# Shaping a helical minibinder against a COQ10 START domain protein

Target, the Coenzyme Q-binding protein COQ10 START domain-containing protein from a Planctomycetota bacterium: MYRASREFVEDQVPPEVLLDVVYDVAAYPQFVRGVRRVEVLEDDGQRVLARFTAGVAGLEFQYTLECERDERAVRWRRVAGDFRAAEGRLVHLGGQRFLYENAMDPGFAVPGFAVRFVLERSLPRLIREFRERARERVAQPGAPPGR

Starting binder, 77 residues: SVEELEEAFEKIRKLYEKDPEKAQEEFLILLDDIMDGKFGNLSDEEVSKAFNKFLAKLDEEGRKIFKASARLYIMNQ

Modelled complex:
Amino acid sequence: MYRASREFVEDQVPPEVLLDVVYDVAAYPQFVRGVRRVEVLEDDGQRVLARFTAGVAGLEFQYTLECERDERAVRWRRVAGDFRAAEGRLVHLGGQRFLYENAMDPGFAVPGFAVRFVLERSLPRLIREFRERARERVAQPGAPPGR
Amino acid sequence: SVEELEEAFEKIRKLYEKDPEKAQEEFLILLDDIMDGKFGNLSDEEVSKAFNKFLAKLDEEGRKIFKASARLYIMNQ
Repeated sequence: MYRASREFVEDQVPPEVLLDVVYDVAAYPQFVRGVRRVEVLEDDGQRVLARFTAGVAGLEFQYTLECERDERAVRWRRVAGDFRAAEGRLVHLGGQRFLYENAMDPGFAVPGFAVRFVLERSLPRLIREFRERARERVAQPGAPPGR
Repeated sequence: SVEELEEAFEKIRKLYEKDPEKAQEEFLILLDDIMDGKFGNLSDEEVSKAFNKFLAKLDEEGRKIFKASARLYIMNQ
């Protein structure tokens, strides 16, 4: 299991907006690198089960995530599809501070530095994508949700 | 452009002969560059063809390694 985490400050949006952006998985194709489609299977407002289609370089794969939220956090885990295990969370630590954690077991042989590289380089990018989307949503109230 | 992308893949293929771990790291960076639009607004088909040409010049172990690396790259987005 490869793990990566990053604590960061986001001071331009209310914390609930950032949590909403992360929970709104249906919108990911609009702004998350490589995500092409998200099919929401279940969503009761605090739990969403969704099938993702993602790709690069002519490769495409599908996986299903279960995401749960409360007032302080969004947590997710892979429940089906590619990869052996994947899980993560975004937690509001209080004030303007957040903790993003991700962990995965790819289930196939990849050199450890490559897995670490993806987690350590992709993680800052994903945090930036979420932060930028949240800032756009605040600047443009009424921007459509992903459904 | 496609030509620039194919040149970038060829640099990685040559590097793989000398330093396989470095070549894999450069490959992940190349995927970032593709997604950032460094080579222009290429279609998925254009990128796929360039990647397949690159894979075709590798031995079986190399093809397995770079396909797995690309899959790993995507799953962490």

The site combines a broad hydrophobic surface with several arginines. Binder helix 2 lies along target Phe113 and Phe117 and reaches target Arg33 and Arg125. Helix 3 meets the target loop around Ala57, while helix 4 sits against target Phe61, Phe83, Met104 and Val118.

All structures and binding changes here are computed, with nothing measured at the bench. Each variant edits the template, meaning the best binder so far, and its edits are carried forward only if it becomes the new template.

## Helix 4 and the acidic face of helix 2

We begin with Met35Ser + Met75Lys. Binder Met35 rests on target Arg33 and Val56, and binder Met75 on target Phe61 and Phe83. Set against the template, this variant has inferior predicted binding. The serine loses target Val56, while the lysine keeps both rings but brings a charge among them. Either could be the cost.

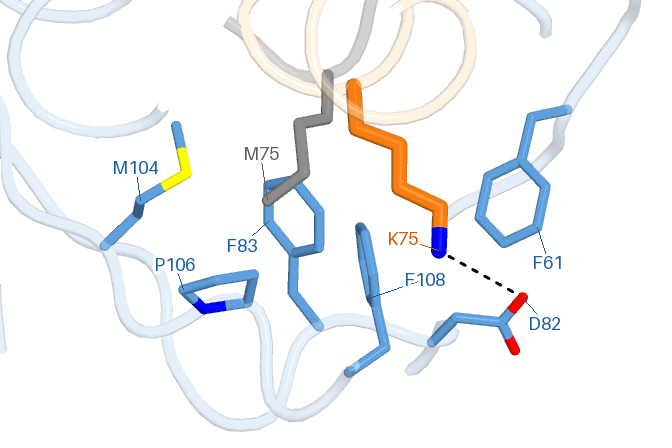
Met75Lys, with the old side chain in gray, the new one in orange, and target residues including Phe61, Asp82 and Phe83 in blue. Each close-up shows one of several predicted models, with close polar atoms joined by dashes; the discussion ignores those that don't recur across predictions.

Glu21Leu + Leu72Pro replaces a glutamate lying on target Phe113 and a leucine touching target Met104, Ala114, Val115 and Val118. Here the call is that predicted binding is sharply down. The new leucine only grazes its ring, and the proline meets target Phe108, Val110 and Val115. I suspect the proline, which gives up most of the old packing and cannot donate a helical backbone hydrogen bond.

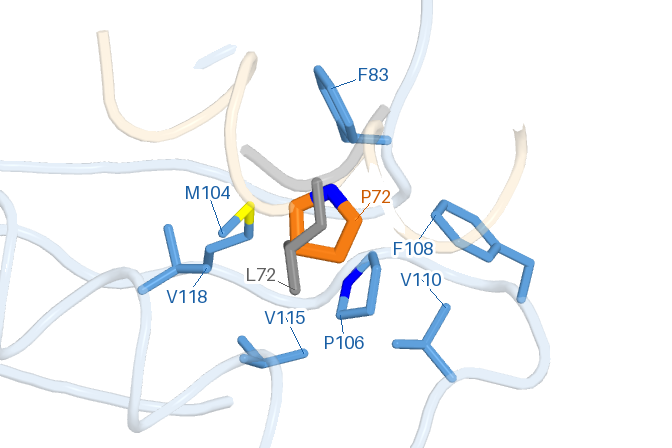
Leu72Pro among target Met104, Phe108, Val110, Val115 and Val118.

Met35Asp + Met75Val returns to the methionines, one on target Arg33 and Val56, the other on target Phe61 and Phe83. Compared with the template, this binder shows a predicted loss of affinity. The aspartate keeps only the arginine, though the valine still touches both rings. Shorter side chains probably fill these spaces less well.

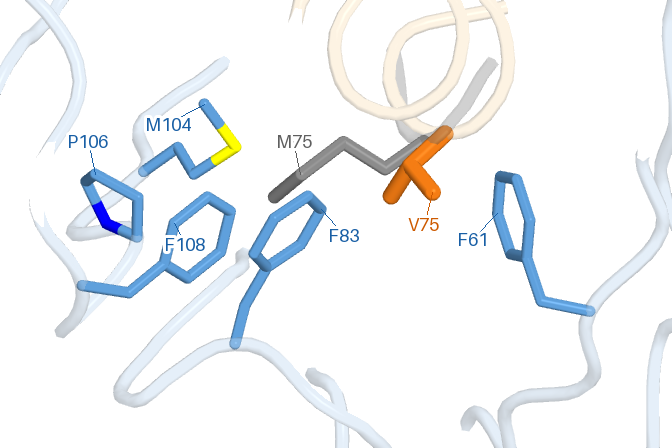
Met75Val beside target Phe61, Phe83 and Met104.

Asp32Tyr + Met75Ile changes the aspartate that pairs with target Arg33 and Arg125, along with the methionine on target Phe61 and Phe83. The change is neutral for modelled binding. The tyrosine lies against target Arg121 and Arg125. The isoleucine meets target Phe83, Met104 and Phe108, and its backbone hydrogen-bonds to target Arg78. New packing may offset the lost salt bridges, and the template stays.

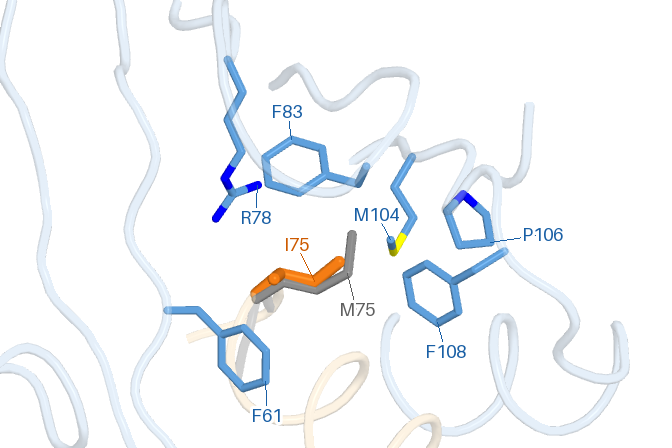
Met75Ile with target Arg78, Phe83, Met104 and Phe108.

In Asp36Lys + Met75Lys, the outgoing aspartate forms a salt bridge with target Arg33, and the methionine sits on target Phe61 and Phe83. Predicted binding proves inferior to the template's. Binder Lys75 keeps the rings and pairs with target Asp82, but binder Lys36 loses its bridge and comes close to target Arg121. Repulsion there is a plausible penalty, as is partly burying the other lysine.

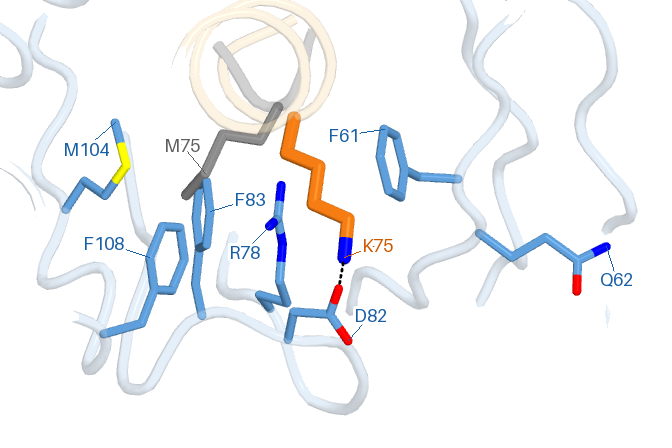
Met75Lys near target Phe61, Arg78, Asp82 and Phe83.

## Around target Phe113, Val118 and the Ala57 loop

Gln24Ile + Asn76Ala replaces two amides, the glutamine on target Pro111 and Phe113 and the asparagine on target Met104 and Val118. The call is that predicted binding is strongly up, and this becomes the template. The isoleucine keeps target Phe113, the alanine keeps target Val118, and binder Ile65 picks up target Pro111. The benefit may come from no longer stripping water from polar groups against a greasy surface, though neither edit can be credited alone.

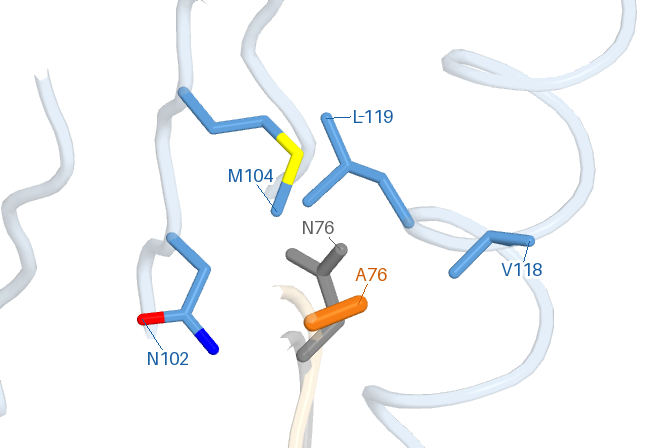
Asn76Ala facing target Met104 and Val118.

Ile24Tyr + Asp44Ala alters the isoleucine on target Phe113 and the aspartate paired with target Arg36. Relative to the template, the binder shows a large loss of predicted affinity. The tyrosine covers target Pro111 and Phe113, while binder Ile65 loses that proline. The alanine touches target Ala57, with the salt bridge gone. Crowding by the tyrosine may matter, but I cannot separate it from the other edit.

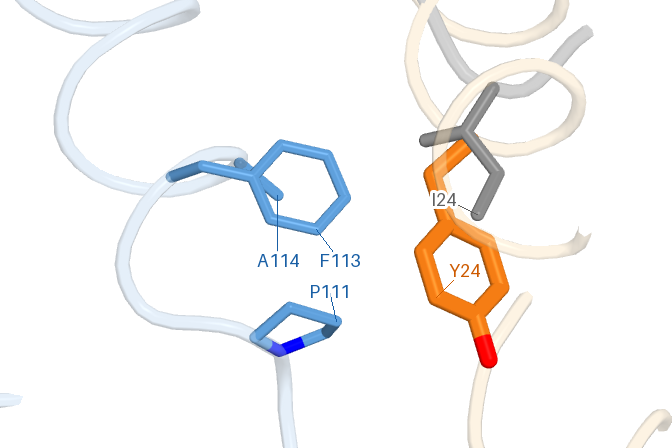
Ile24Tyr against target Pro111, Phe113 and Ala114.

Ser48Ile + Gln77Thr involves two marginal contacts: the serine skims target Ala57 and Gly58, and the glutamine brushes target Arg33, Arg125 and Leu126. The pair is predicted to be neutral for binding and is not kept. The isoleucine reaches target Leu59 and the threonine target Gly34, but binder Leu31 leaves target Val56, so gains and losses may cancel.

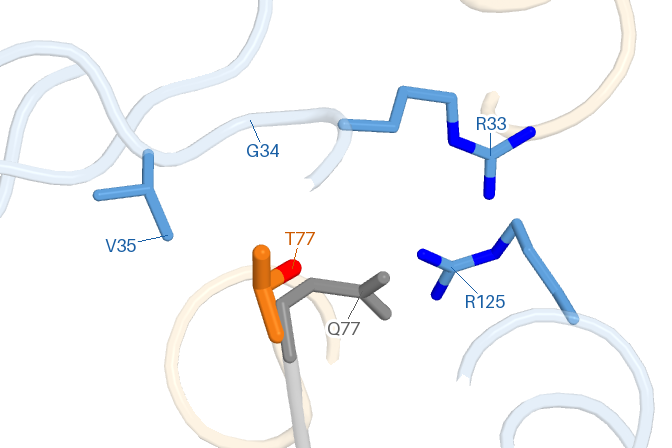
Gln77Thr near target Arg33, Gly34 and Arg125.

## Helix 4 and its neighbours

Asp32Gly + Ala76Phe takes the aspartate, which in this template bridges target Arg121 and Arg125, and the alanine on target Val118. Against the template, computed binding is far inferior. The glycine holds no lasting contact, while the phenylalanine reaches target Met104, Val118, Leu119 and Ser122. That extra reach does not rescue the pair. Lost salt bridges, a helix loosened by glycine and an oversized ring could all contribute.

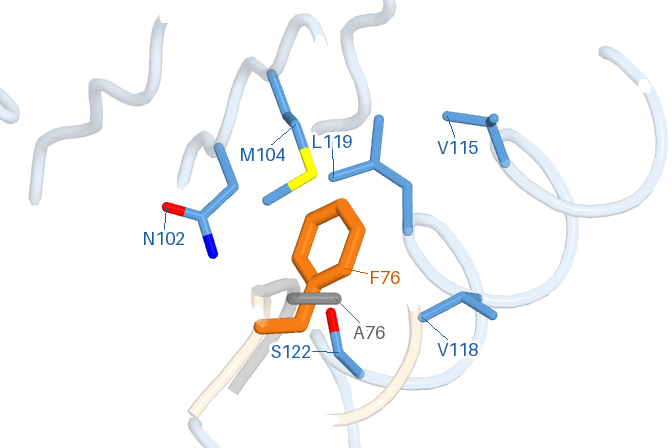
Ala76Phe among target Met104, Val118, Leu119 and Ser122.

Next is Ile29Lys + Arg71Ile. The isoleucine leans on target Phe117, and the arginine lies on target Phe61 and Phe108 while hydrogen-bonding to the backbone of target Asp82. The prediction has binding steeply down. Both replacements keep their aromatic partners, but the hydrogen bond disappears and binder Ile74 loses target Phe61. The arginine may help seat helix 4, and a charge at binder position 29 may add its own penalty.

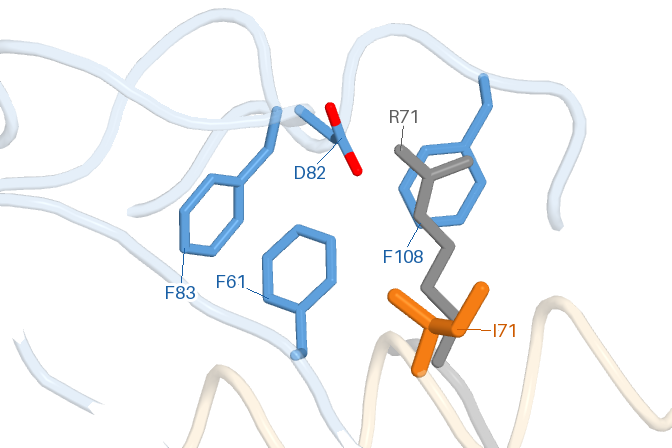
Arg71Ile with target Phe61, Asp82 and Phe108.

Asp36Glu + Met75Lys changes an aspartate now paired with target Arg33 and Arg125, and a methionine now on target Phe83 and Phe108. The binder is expected to lose affinity relative to the template. Despite keeping the charge, the glutamate makes only glancing contacts, which suggests that length matters. The lysine meets target Phe61, Tyr63 and Phe83 and bridges to target Asp82, perhaps without repaying the cost of burial.

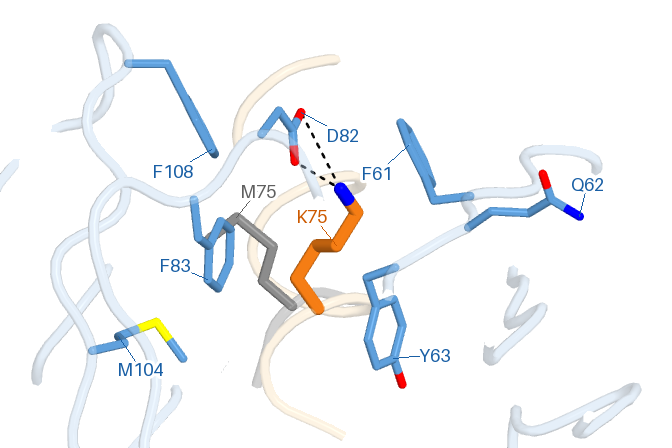
Met75Lys beside target Phe61, Tyr63, Asp82 and Phe83.

Tyr73Leu + Ile74Val edits a tyrosine on target Val56 and an isoleucine spanning target Ala54, Gly55, Val56, Leu59 and Phe61. The change is neutral for predicted binding, so the template stands. The leucine scarcely reaches target Val118, while the valine retains every partner except target Leu59. Some trimming seems tolerable while the contact with this strand survives.

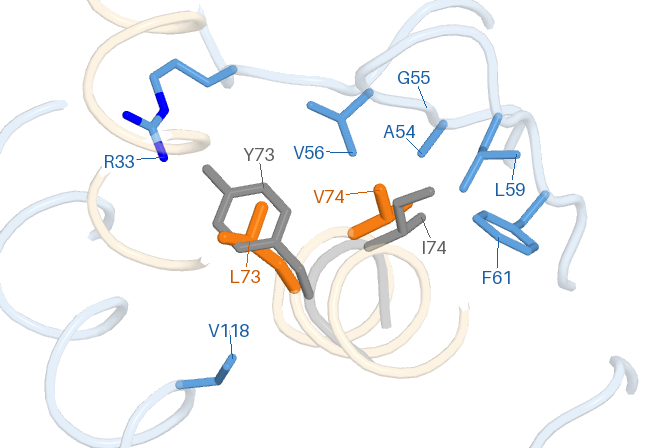
Tyr73Leu + Ile74Val with target Ala54, Gly55, Val56, Phe61 and Val118.

Asp44Met + Tyr73Phe replaces the partner of target Arg36 and the tyrosine on target Val56. Modelled binding is indistinguishable from the template's, and neither edit is kept. The methionine touches target Ala57, and the phenylalanine holds the valine. The bridge to target Arg36 thus looks dispensable, which points toward the tyrosine in the earlier Ile24Tyr + Asp44Ala result.

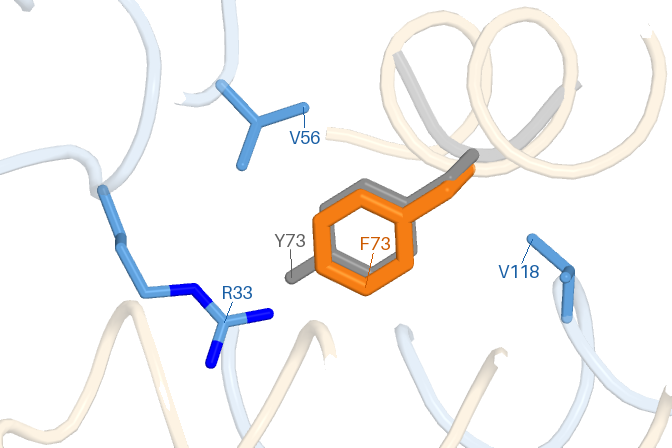
Tyr73Phe near target Arg33, Val56 and Val118.

## Along helices 2 and 3

In Glu25Asp + Asp32Tyr, the outgoing glutamate lies across target Phe113 and Phe117, and the outgoing aspartate pairs with target Arg121 and Arg125. Here predicted binding is down. The tyrosine contacts both arginines and target Phe117, and hydrogen-bonds to target Ser122 and the Val118 backbone. Binder Asp25, however, loses target Phe117. Since Asp32Tyr was tolerated in another pairing, I lean toward the shortening as the cause, although the template then was different.

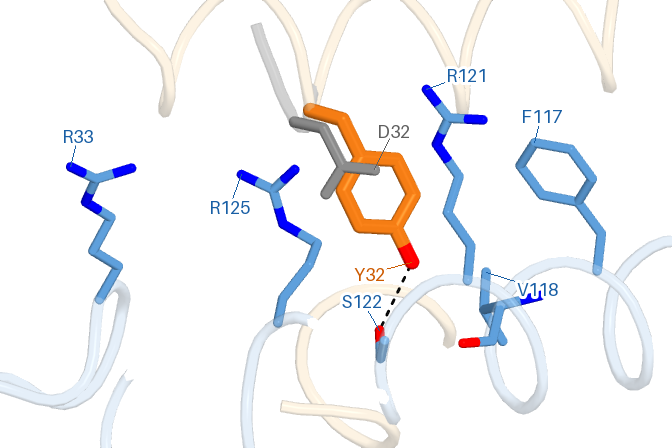
Asp32Tyr among target Phe117, Val118, Arg121, Ser122 and Arg125.

Glu25Lys + Ser48Leu changes that glutamate on target Phe113 and Phe117, plus the serine skimming target Ala57 and Gly58. Compared with the template, the binder shows a predicted gain in affinity, and both edits are carried forward. The lysine spans both rings, the leucine reaches target Leu59, and binder Asp44 settles onto target Ala57 and Gly58. A long cationic side chain suits aromatic faces, and helix 3 may also fit more snugly. Ser48Ile reached the same target leucine in a neutral variant, so that contact alone is probably not the explanation.

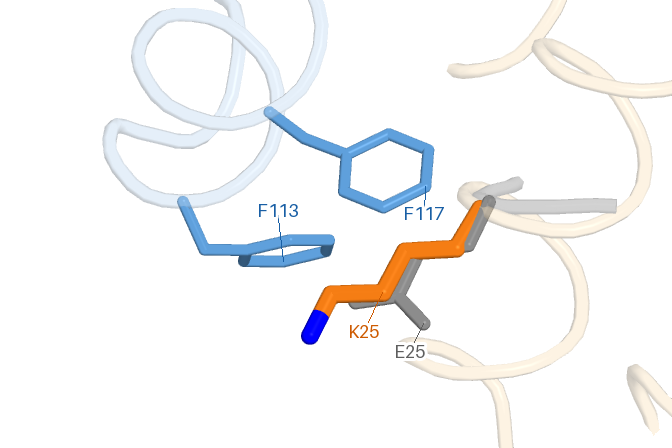
Glu25Lys beside target Phe113 and Phe117.

Met35Trp + Asp44Trp replaces the methionine on target Arg33 and Val56 and the aspartate on target Ala57 and Gly58. The change is predicted to hurt binding. The tryptophans keep those partners and add target Gly34 and Leu59, respectively. Yet binder Val47 loses target Ala57 and binder Tyr73 loses target Val56, as though the large rings prop their neighbours away.

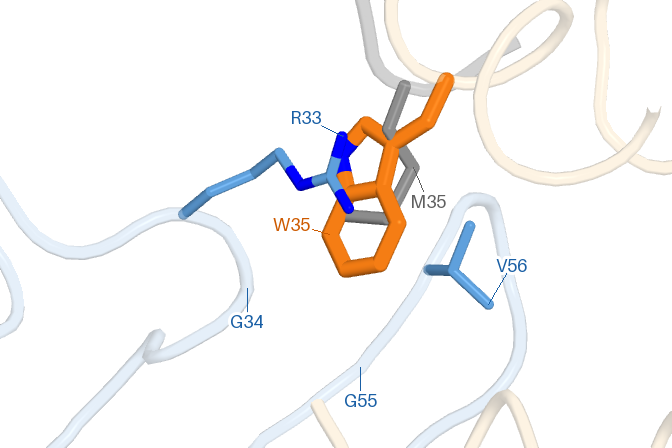
Met35Trp against target Arg33, Gly34 and Val56.

Met35Gln + Ser69Leu edits the same methionine, on target Arg33 and Val56, and a serine just brushing target Val110. Predicted binding cannot be told apart from that of the template, which stays. The glutamine keeps both partners, while the leucine remains peripheral. Glutamine is about as long as methionine, so size may be what counts at binder position 35, consistent with the serine, aspartate and tryptophan variants.

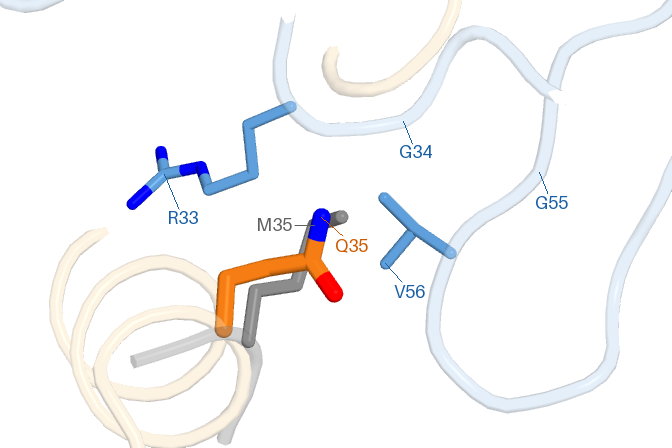
Met35Gln with target Arg33 and Val56.

Glu21Val + Lys25Asn changes a glutamate on target Phe113 and the lysine across target Phe113 and Phe117. The computed call is that binding is down. Both replacements keep their partners, so the local contacts do not explain it. Farther off, the backbone of binder Met75 loses its hydrogen bond to target Arg78. Valine and asparagine are also poorer helix formers, which might unsettle helix 2.

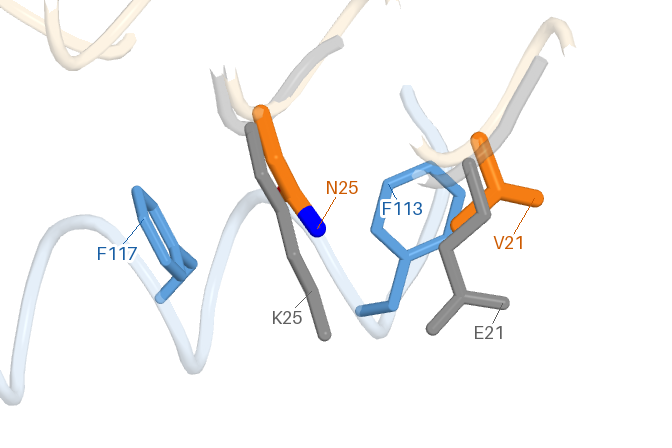
Glu21Val + Lys25Asn facing target Phe113 and Phe117.

Ile24Met + Asp36Ala replaces the isoleucine on target Phe113 and the aspartate bridging to target Arg33. Beside the template, this binder shows a loss of modelled affinity. The methionine adds target Pro111, but the alanine has no stable partner, and binder Tyr73 loses its hydrogen bond to target Arg33. Leaving that arginine less well paired is a likely cause.

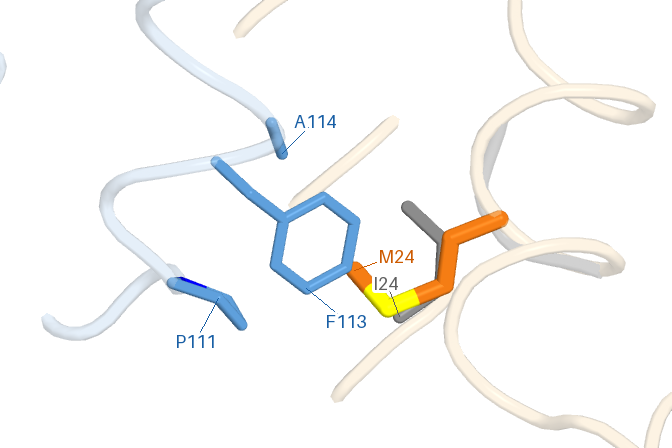
Ile24Met near target Pro111, Phe113 and Ala114.

## The whole interface

The best design carries Gln24Ile + Glu25Lys + Ser48Leu + Asn76Ala. Its predicted binding is far better than that of the starting binder, and its interface is modelled with confidence.

Final binder: SVEELEEAFEKIRKLYEKDPEKAIKEFLILLDDIMDGKFGNLSDEEVLKAFNKFLAKLDEEGRKIFKASARLYIMAQ

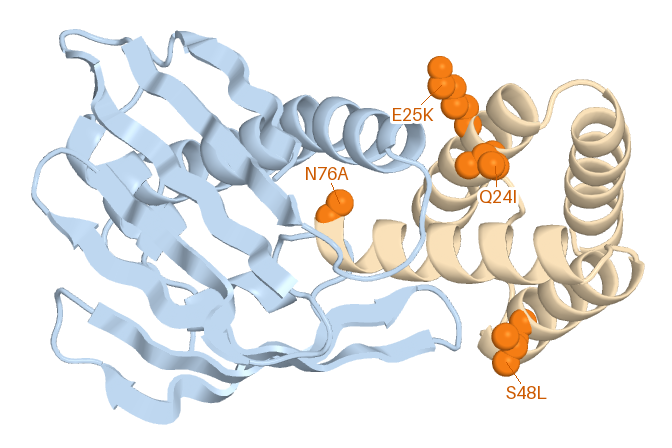
The final complex, with the target in pale blue, the binder in pale orange, and side chains that differ from the start as orange spheres.

Because the edits came in pairs, the preferences of single positions remain inferences. On binder helix 4, the predictions favor a largely hydrophobic face: Leu72 against target Val115 and Val118, isoleucine or valine at 74 against the strand around target Val56, methionine or perhaps isoleucine at 75 against target Phe83, and a small alanine at 76. Binder Arg71 combines aromatic packing with a polar link to target Asp82.

On binder helix 2, they favor Ile24, a long Lys25, Leu28 and Ile29 over target Phe113 and Phe117. Binder Asp32 and Asp36 answer the target's arginines, with a methionine-sized side chain at 35 reaching target Val56. On helix 3, Leu48 covers target Leu59, while binder position 44 appears not to need its charge.

The predictions argue against proline at binder position 72, lysine at 29 or 75, glycine at 32, and replacing Asp36 or Arg71. They also disfavor short side chains at 25 and 35, and large rings at 24, 35, 44 and 76. Matching size and polarity to each patch appears to matter more to this target than touching more of its residues.